# Tuning a minibinder against 8-oxo-dGTP diphosphatase

The starting design is a 65-residue, three-helix minibinder that lays its third helix against 8-oxo-dGTP diphosphatase from Bacteroidota. All structures and binding changes here are computed rather than measured.

Target sequence: MRCRPAIVIMENDHVLLMRYQFGSGMVYNFPGGNPDPGEIFTETIIRECREELAVEVEVGKLLLMGEIPGKEDKKSALHILFEGSIVSGIPILQAHETTAQEICWIPISQLASLHLYPNVGVALQDLVFLQKKGEYVGAIQQPWVD

Starting binder: KNYSKIAVAKYEKLVKEYGVSDEKGEELANDFLDFLEEKMEEGAFNELDDDEFEDLFEMFLVAQA

On binder helix 3, Met59 nestles among target Tyr20, Phe22, Val27, Asn29 and Tyr117, while the binder's Asp55 and Glu58 form salt bridges with target Arg2. Helix 2 and the following loop cover target Phe22 and Thr99, and helix 1 reaches target Lys74 and Trp144. Each trial mutates the current lead, the best design so far, and is judged against it.

## Helix 3 and the preceding loop

The Glu54Gly/Leu56Thr/Val62Leu variant, modelled with the target, is seemingly a weaker binder. Binder Leu62 reaches target His115 and Pro143, but Gly54 gives up target Arg2, and the binder's Thr56 loses leucine's contact with target Tyr20 and Thr99. Glycine and threonine also suit helices less well than the residues they replace, though no single mutation can be blamed.

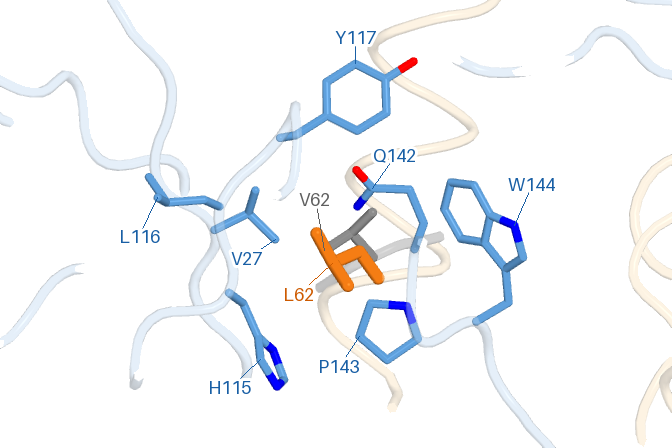
Val62Leu, with the old side chain gray, the new one orange, and target residues including Val27, His115 and Trp144 blue. Only one of the repeated predictions is pictured each time, with dashes for its possible hydrogen bonds; the text follows the consensus of the predictions, so the two can differ.

As a result of Ala44Asn, predicted affinity is lost. This binder loop residue trades contact with target Thr99 for a hydrogen bond to the target's Ala95 backbone, and binder Leu56 also leaves that threonine. The new bond may not repay the lost packing.

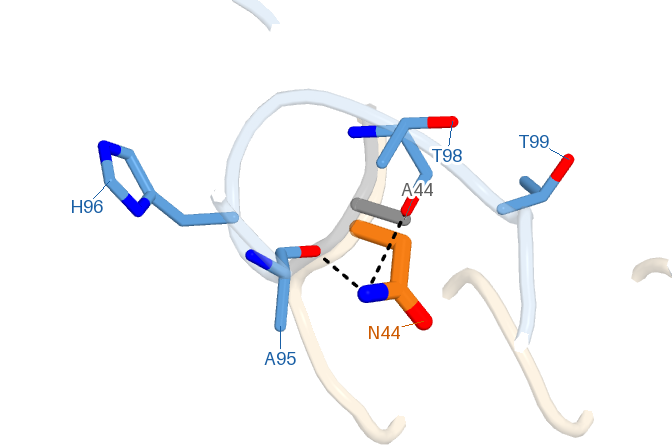
Ala44Asn beside target Ala95, His96, Thr98 and Thr99.

The computed effect of Glu17Trp/Ala63Tyr on binding is unfavorable. On helix 1, tryptophan replaces a negative charge near target Glu72 and Asp73 and rests against target Asp73 and Lys74. On helix 3, tyrosine loses target Met26 but hydrogen-bonds to target Ser24. These plausible contacts do not explain the result, and the starting design remains the current lead.

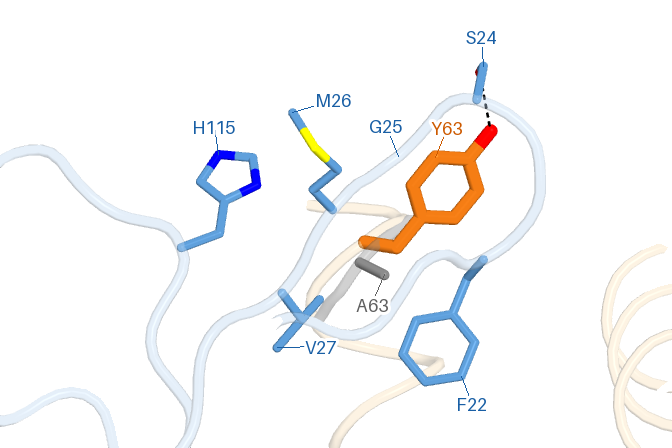
Ala63Tyr beside target Phe22, Ser24, Gly25 and Met26.

## Around target Phe22

With Phe60Ala, the binder's predicted hold is tighter, and this variant becomes the current lead. Alanine on helix 3 still touches target Phe22, while on helix 2 binder Phe32 now meets that ring and binder Asp31 reaches target Gly23. Helix 2 may settle closer in this setting, outweighing contacts lost at target Trp144 and Val145.

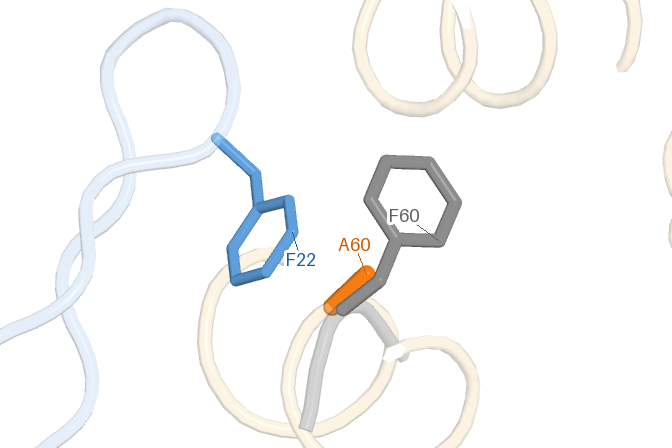
Phe60Ala next to target Phe22.

In the presence of Phe35Leu/Ala60Tyr, modelled binding appears greatly diminished. In the current lead, Phe35 on helix 2 spans target Tyr20, Phe22, Thr99 and Gln101; leucine keeps only Phe22. Binder Tyr60 still touches that ring, but binder Phe32 no longer does. Losing the broad aromatic surface is a likely cost, although the tyrosine may contribute.

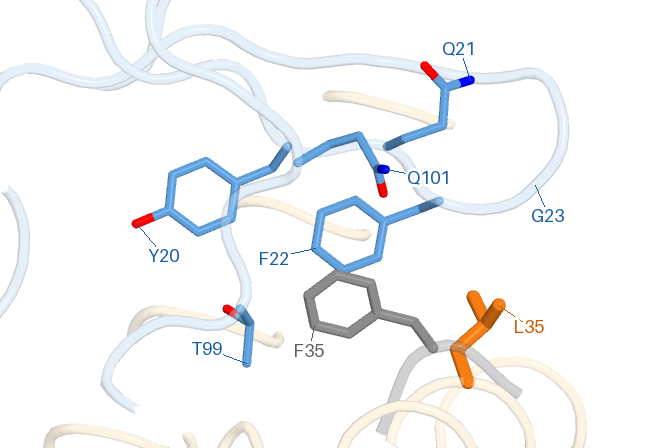
Phe35Leu among target Tyr20, Phe22, Thr99 and Gln101.

## The facing sides of helices 2 and 3

The Asp31Ile/Phe32Val/Glu54Asp variant is modelled as a much weaker binder. Binder position 31 shifts from target Gly23 to Phe22, but binder Val32 falls out of contact. On helix 3, the shorter Asp54 keeps target Lys74 and loses target Arg2. Either shortened side chain could account for part of the drop.

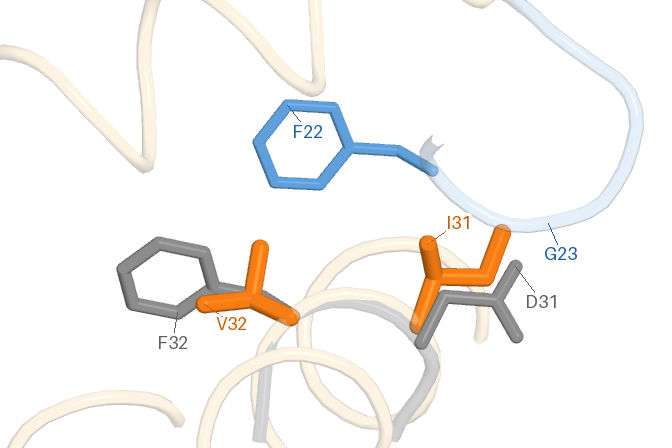
Asp31Ile/Phe32Val near target Phe22 and Gly23.

Glu58Val/Met59Val/Leu61Ile results in a loss of predicted affinity. Binder Val58 cannot keep glutamate's salt bridge to target Lys74, and binder Val59 lacks methionine's reach to target Val27 and Asn29. Binder Ile61 gains packing and a backbone hydrogen bond at target Val145, apparently too little to compensate. All the new side chains branch near the backbone, which may also strain helix 3.

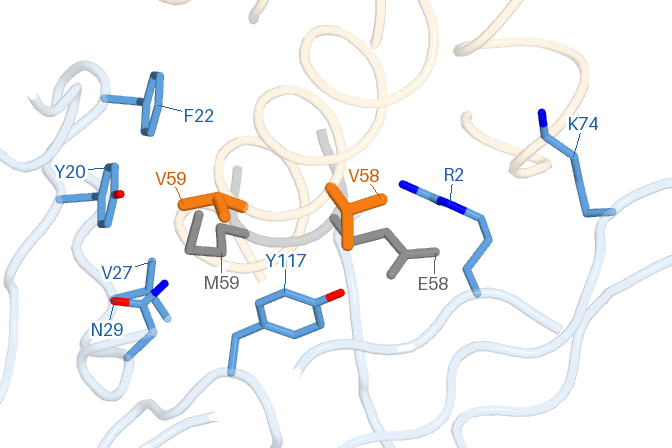
Glu58Val/Met59Val with target Tyr20, Val27, Asn29, Lys74 and Tyr117.

For Asp31Leu/Phe32Tyr, the computed effect on binding is unfavorable. Binder Leu31 moves onto target Phe22, while binder Tyr32 loses that ring and finds no lasting partner. This echoes the valine at position 32 and suggests that phenylalanine matters there, though neither trial isolates it.

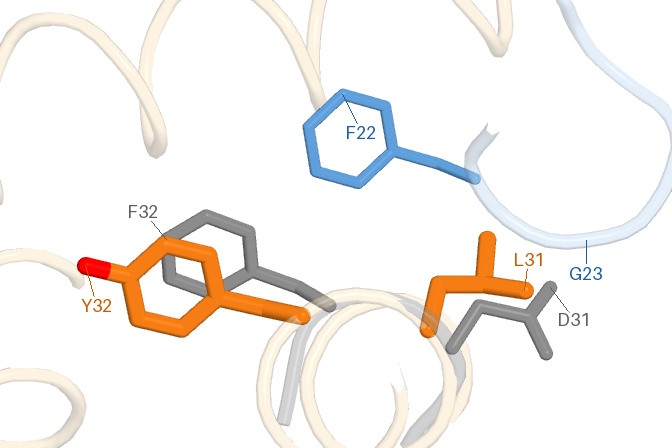
Asp31Leu/Phe32Tyr near target Phe22 and Gly23.

## The binder loops and the rim of target Phe22

With Ala44Val/Ala60Met, the predicted hold is neither tighter nor looser. The loop valine touches target His96 and Thr98 in place of Thr99, and methionine meets target Phe22 as alanine does. The extra nonpolar surface brings no evident net benefit, and neither mutation is kept.

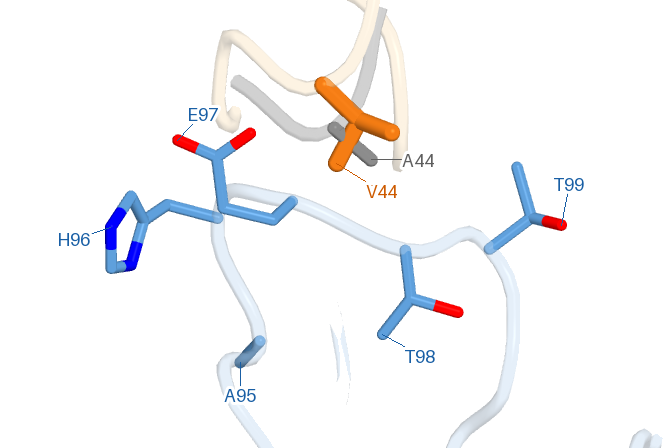
Ala44Val beside target His96, Thr98 and Thr99.

In the presence of Val20Ile/Asp31Ala, modelled binding appears enhanced, and both mutations enter the current lead. Binder loop position 20 goes from grazing target Trp144 to making no regular contact, while binder Ala31 rests on target Phe22 instead of Gly23. A methyl group probably suits the aromatic ring better than a carboxylate, which prefers water, but this trial alone cannot assign the credit.

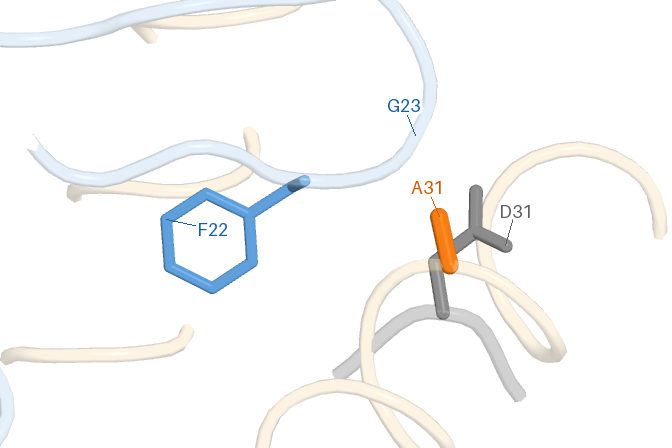
Asp31Ala near target Phe22 and Gly23.

The Ala60Leu variant, modelled in the complex, is seemingly no different as a binder, so alanine stays. Both side chains touch target Phe22. Because leucine is tolerated, the earlier predicted gain at binder position 60 cannot simply mean that smaller is better.

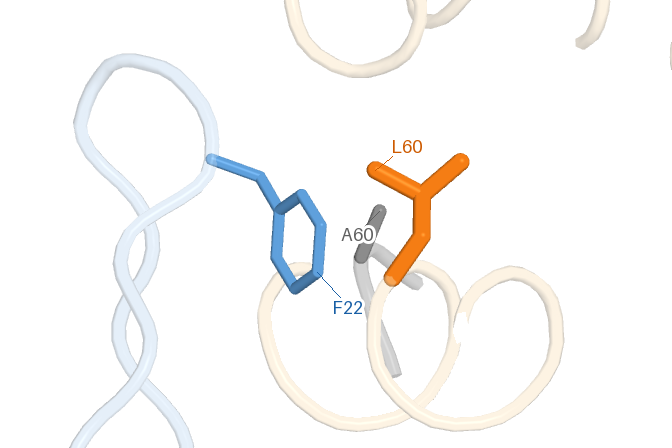
Ala60Leu next to target Phe22.

## The target turn from Phe22 to Gly25

As a result of Asn30Asp/Glu42Gln/Gln64His, predicted affinity is gained, and all three mutations are carried forward. On binder helix 2, position 30 stays clear of the target and position 42 only brushes target Ala95 and His96. Near the end of helix 3, His64 keeps glutamine's hydrogen bond to the target Phe22 backbone and adds packing against target Phe22 and Gly25. Its flat, polar ring is the most visible explanation, though it is not tested alone.

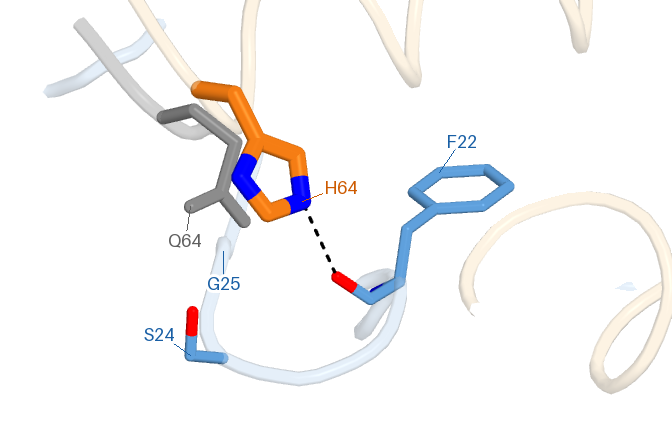
Gln64His beside target Phe22, Ser24 and Gly25.

The computed effect of the reversion Ala31Asp on binding is unfavorable. Aspartate touches target Gly23 as well as Phe22, so wider contact need not help. This single mutation shows that alanine is preferred here, plausibly because it avoids partly burying a charge against the ring.

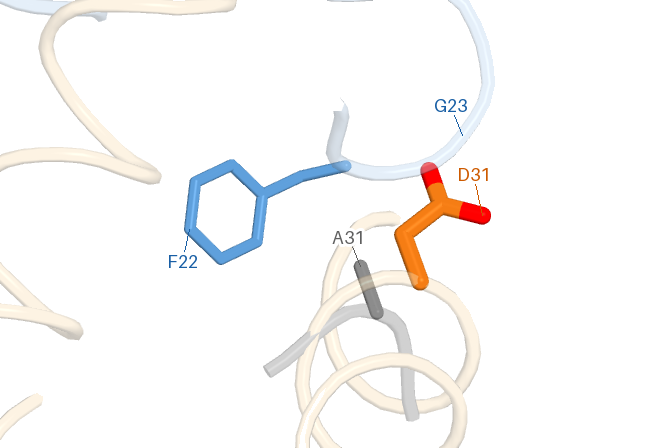
Ala31Asp near target Phe22 and Gly23.

With Glu12Lys/Ala60Asn/His64Asn, the predicted hold is looser. Binder position 12, on helix 1, stays away from the target. Binder Asn64 preserves the backbone hydrogen bond but loses histidine's packing against target Phe22 and Gly25, while binder Asn60 sets a polar amide against the same phenylalanine. Either change could be costly.

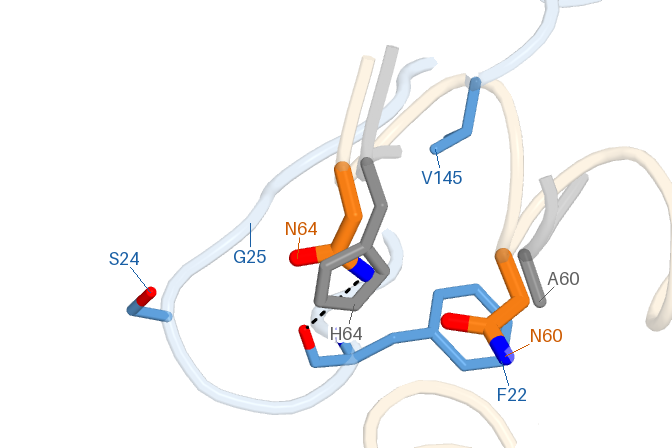
Ala60Asn/His64Asn with target Phe22, Ser24, Gly25 and Val145.

In the presence of Glu12Lys/Met40Lys/Ala60Phe, modelled binding appears unaffected, and the current lead is unchanged. Binder positions 12 and 40 remain outside the interface, and the restored phenylalanine touches target Phe22. The contacts do not explain why it is tolerated now; the other mutations, new or inherited, may matter.

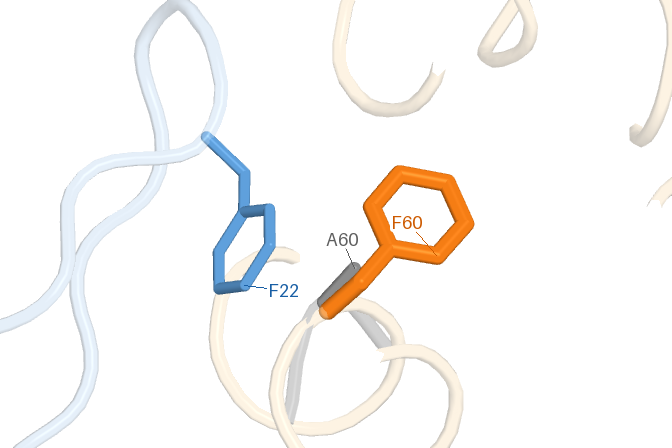
Ala60Phe next to target Phe22.

## Toward the ends of helix 3

The Val62Ala variant is modelled as binding about equally well, and valine stays. Valine lies against target Val27, His115, Gln142 and Trp144 and makes a backbone hydrogen bond with that histidine, whereas alanine only skims the area. Despite appearances, those contacts seem to contribute little on balance.

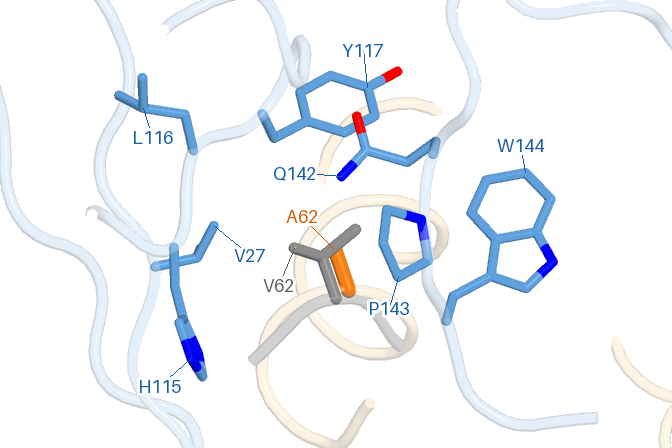
Val62Ala among target Val27, His115, Gln142 and Trp144.

As a result of Phe45Leu/Glu54Tyr/Ala60Leu, predicted affinity is neither gained nor lost, and none of these mutations is kept. Binder Leu45 retains the loop's contact with target Thr99, and binder Leu60 still meets target Phe22. Binder Tyr54 exchanges a salt bridge to target Arg2 for contact with target Asp73 and Lys74, suggesting that this bridge is replaceable.

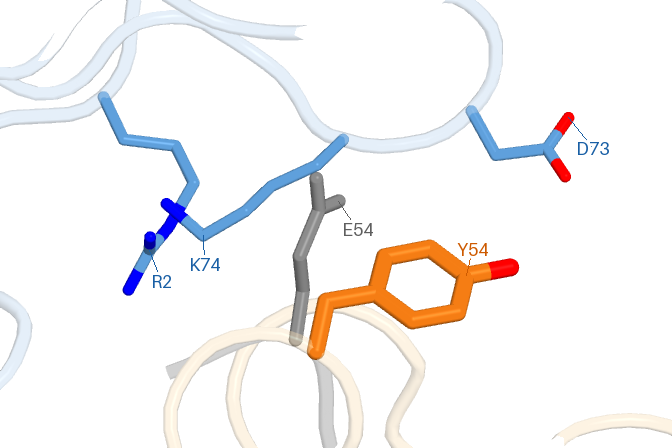
Glu54Tyr with target Arg2, Asp73 and Lys74.

## The whole interface

The best design carries Val20Ile/Asn30Asp/Asp31Ala/Glu42Gln/Phe60Ala/Gln64His. It is predicted to bind far better than the start, and its interface is modelled with confidence.

Final binder: KNYSKIAVAKYEKLVKEYGISDEKGEELADAFLDFLEEKMEQGAFNELDDDEFEDLFEMALVAHA

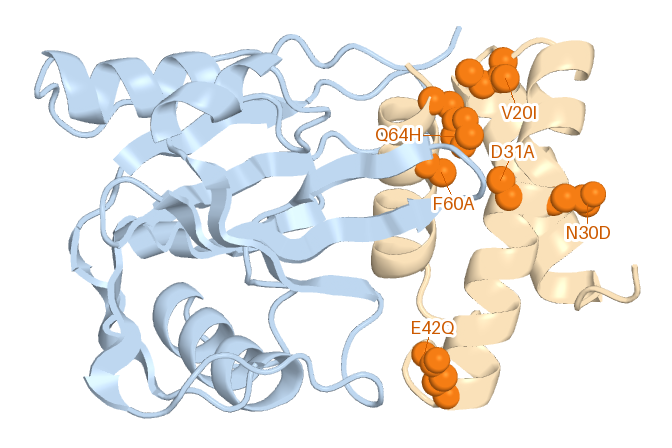
The final complex, with the target pale blue, the binder pale orange and side chains that differ from the start as orange spheres.

The predictions favor a binder that surrounds target Phe22 with largely nonpolar surface. The clearest evidence supports alanine over aspartate at binder position 31, and alanine at 60, where leucine also serves. Combined mutations point, less certainly, to phenylalanines at 32 and 35, leucine at 56, a long methionine at 59, and a histidine at 64 that both packs and hydrogen-bonds. Acidic binder residues at 55 and 58 complement target Arg2, while positions 45, 54 and 62 allow some latitude.

The predictions disfavor asparagine at binder position 44, and combinations that replace Phe32 or Phe35, shorten the central side chains of helix 3, or put a polar group at 60. An added hydrogen bond or a wider contact is not, by itself, a reason to expect tighter binding.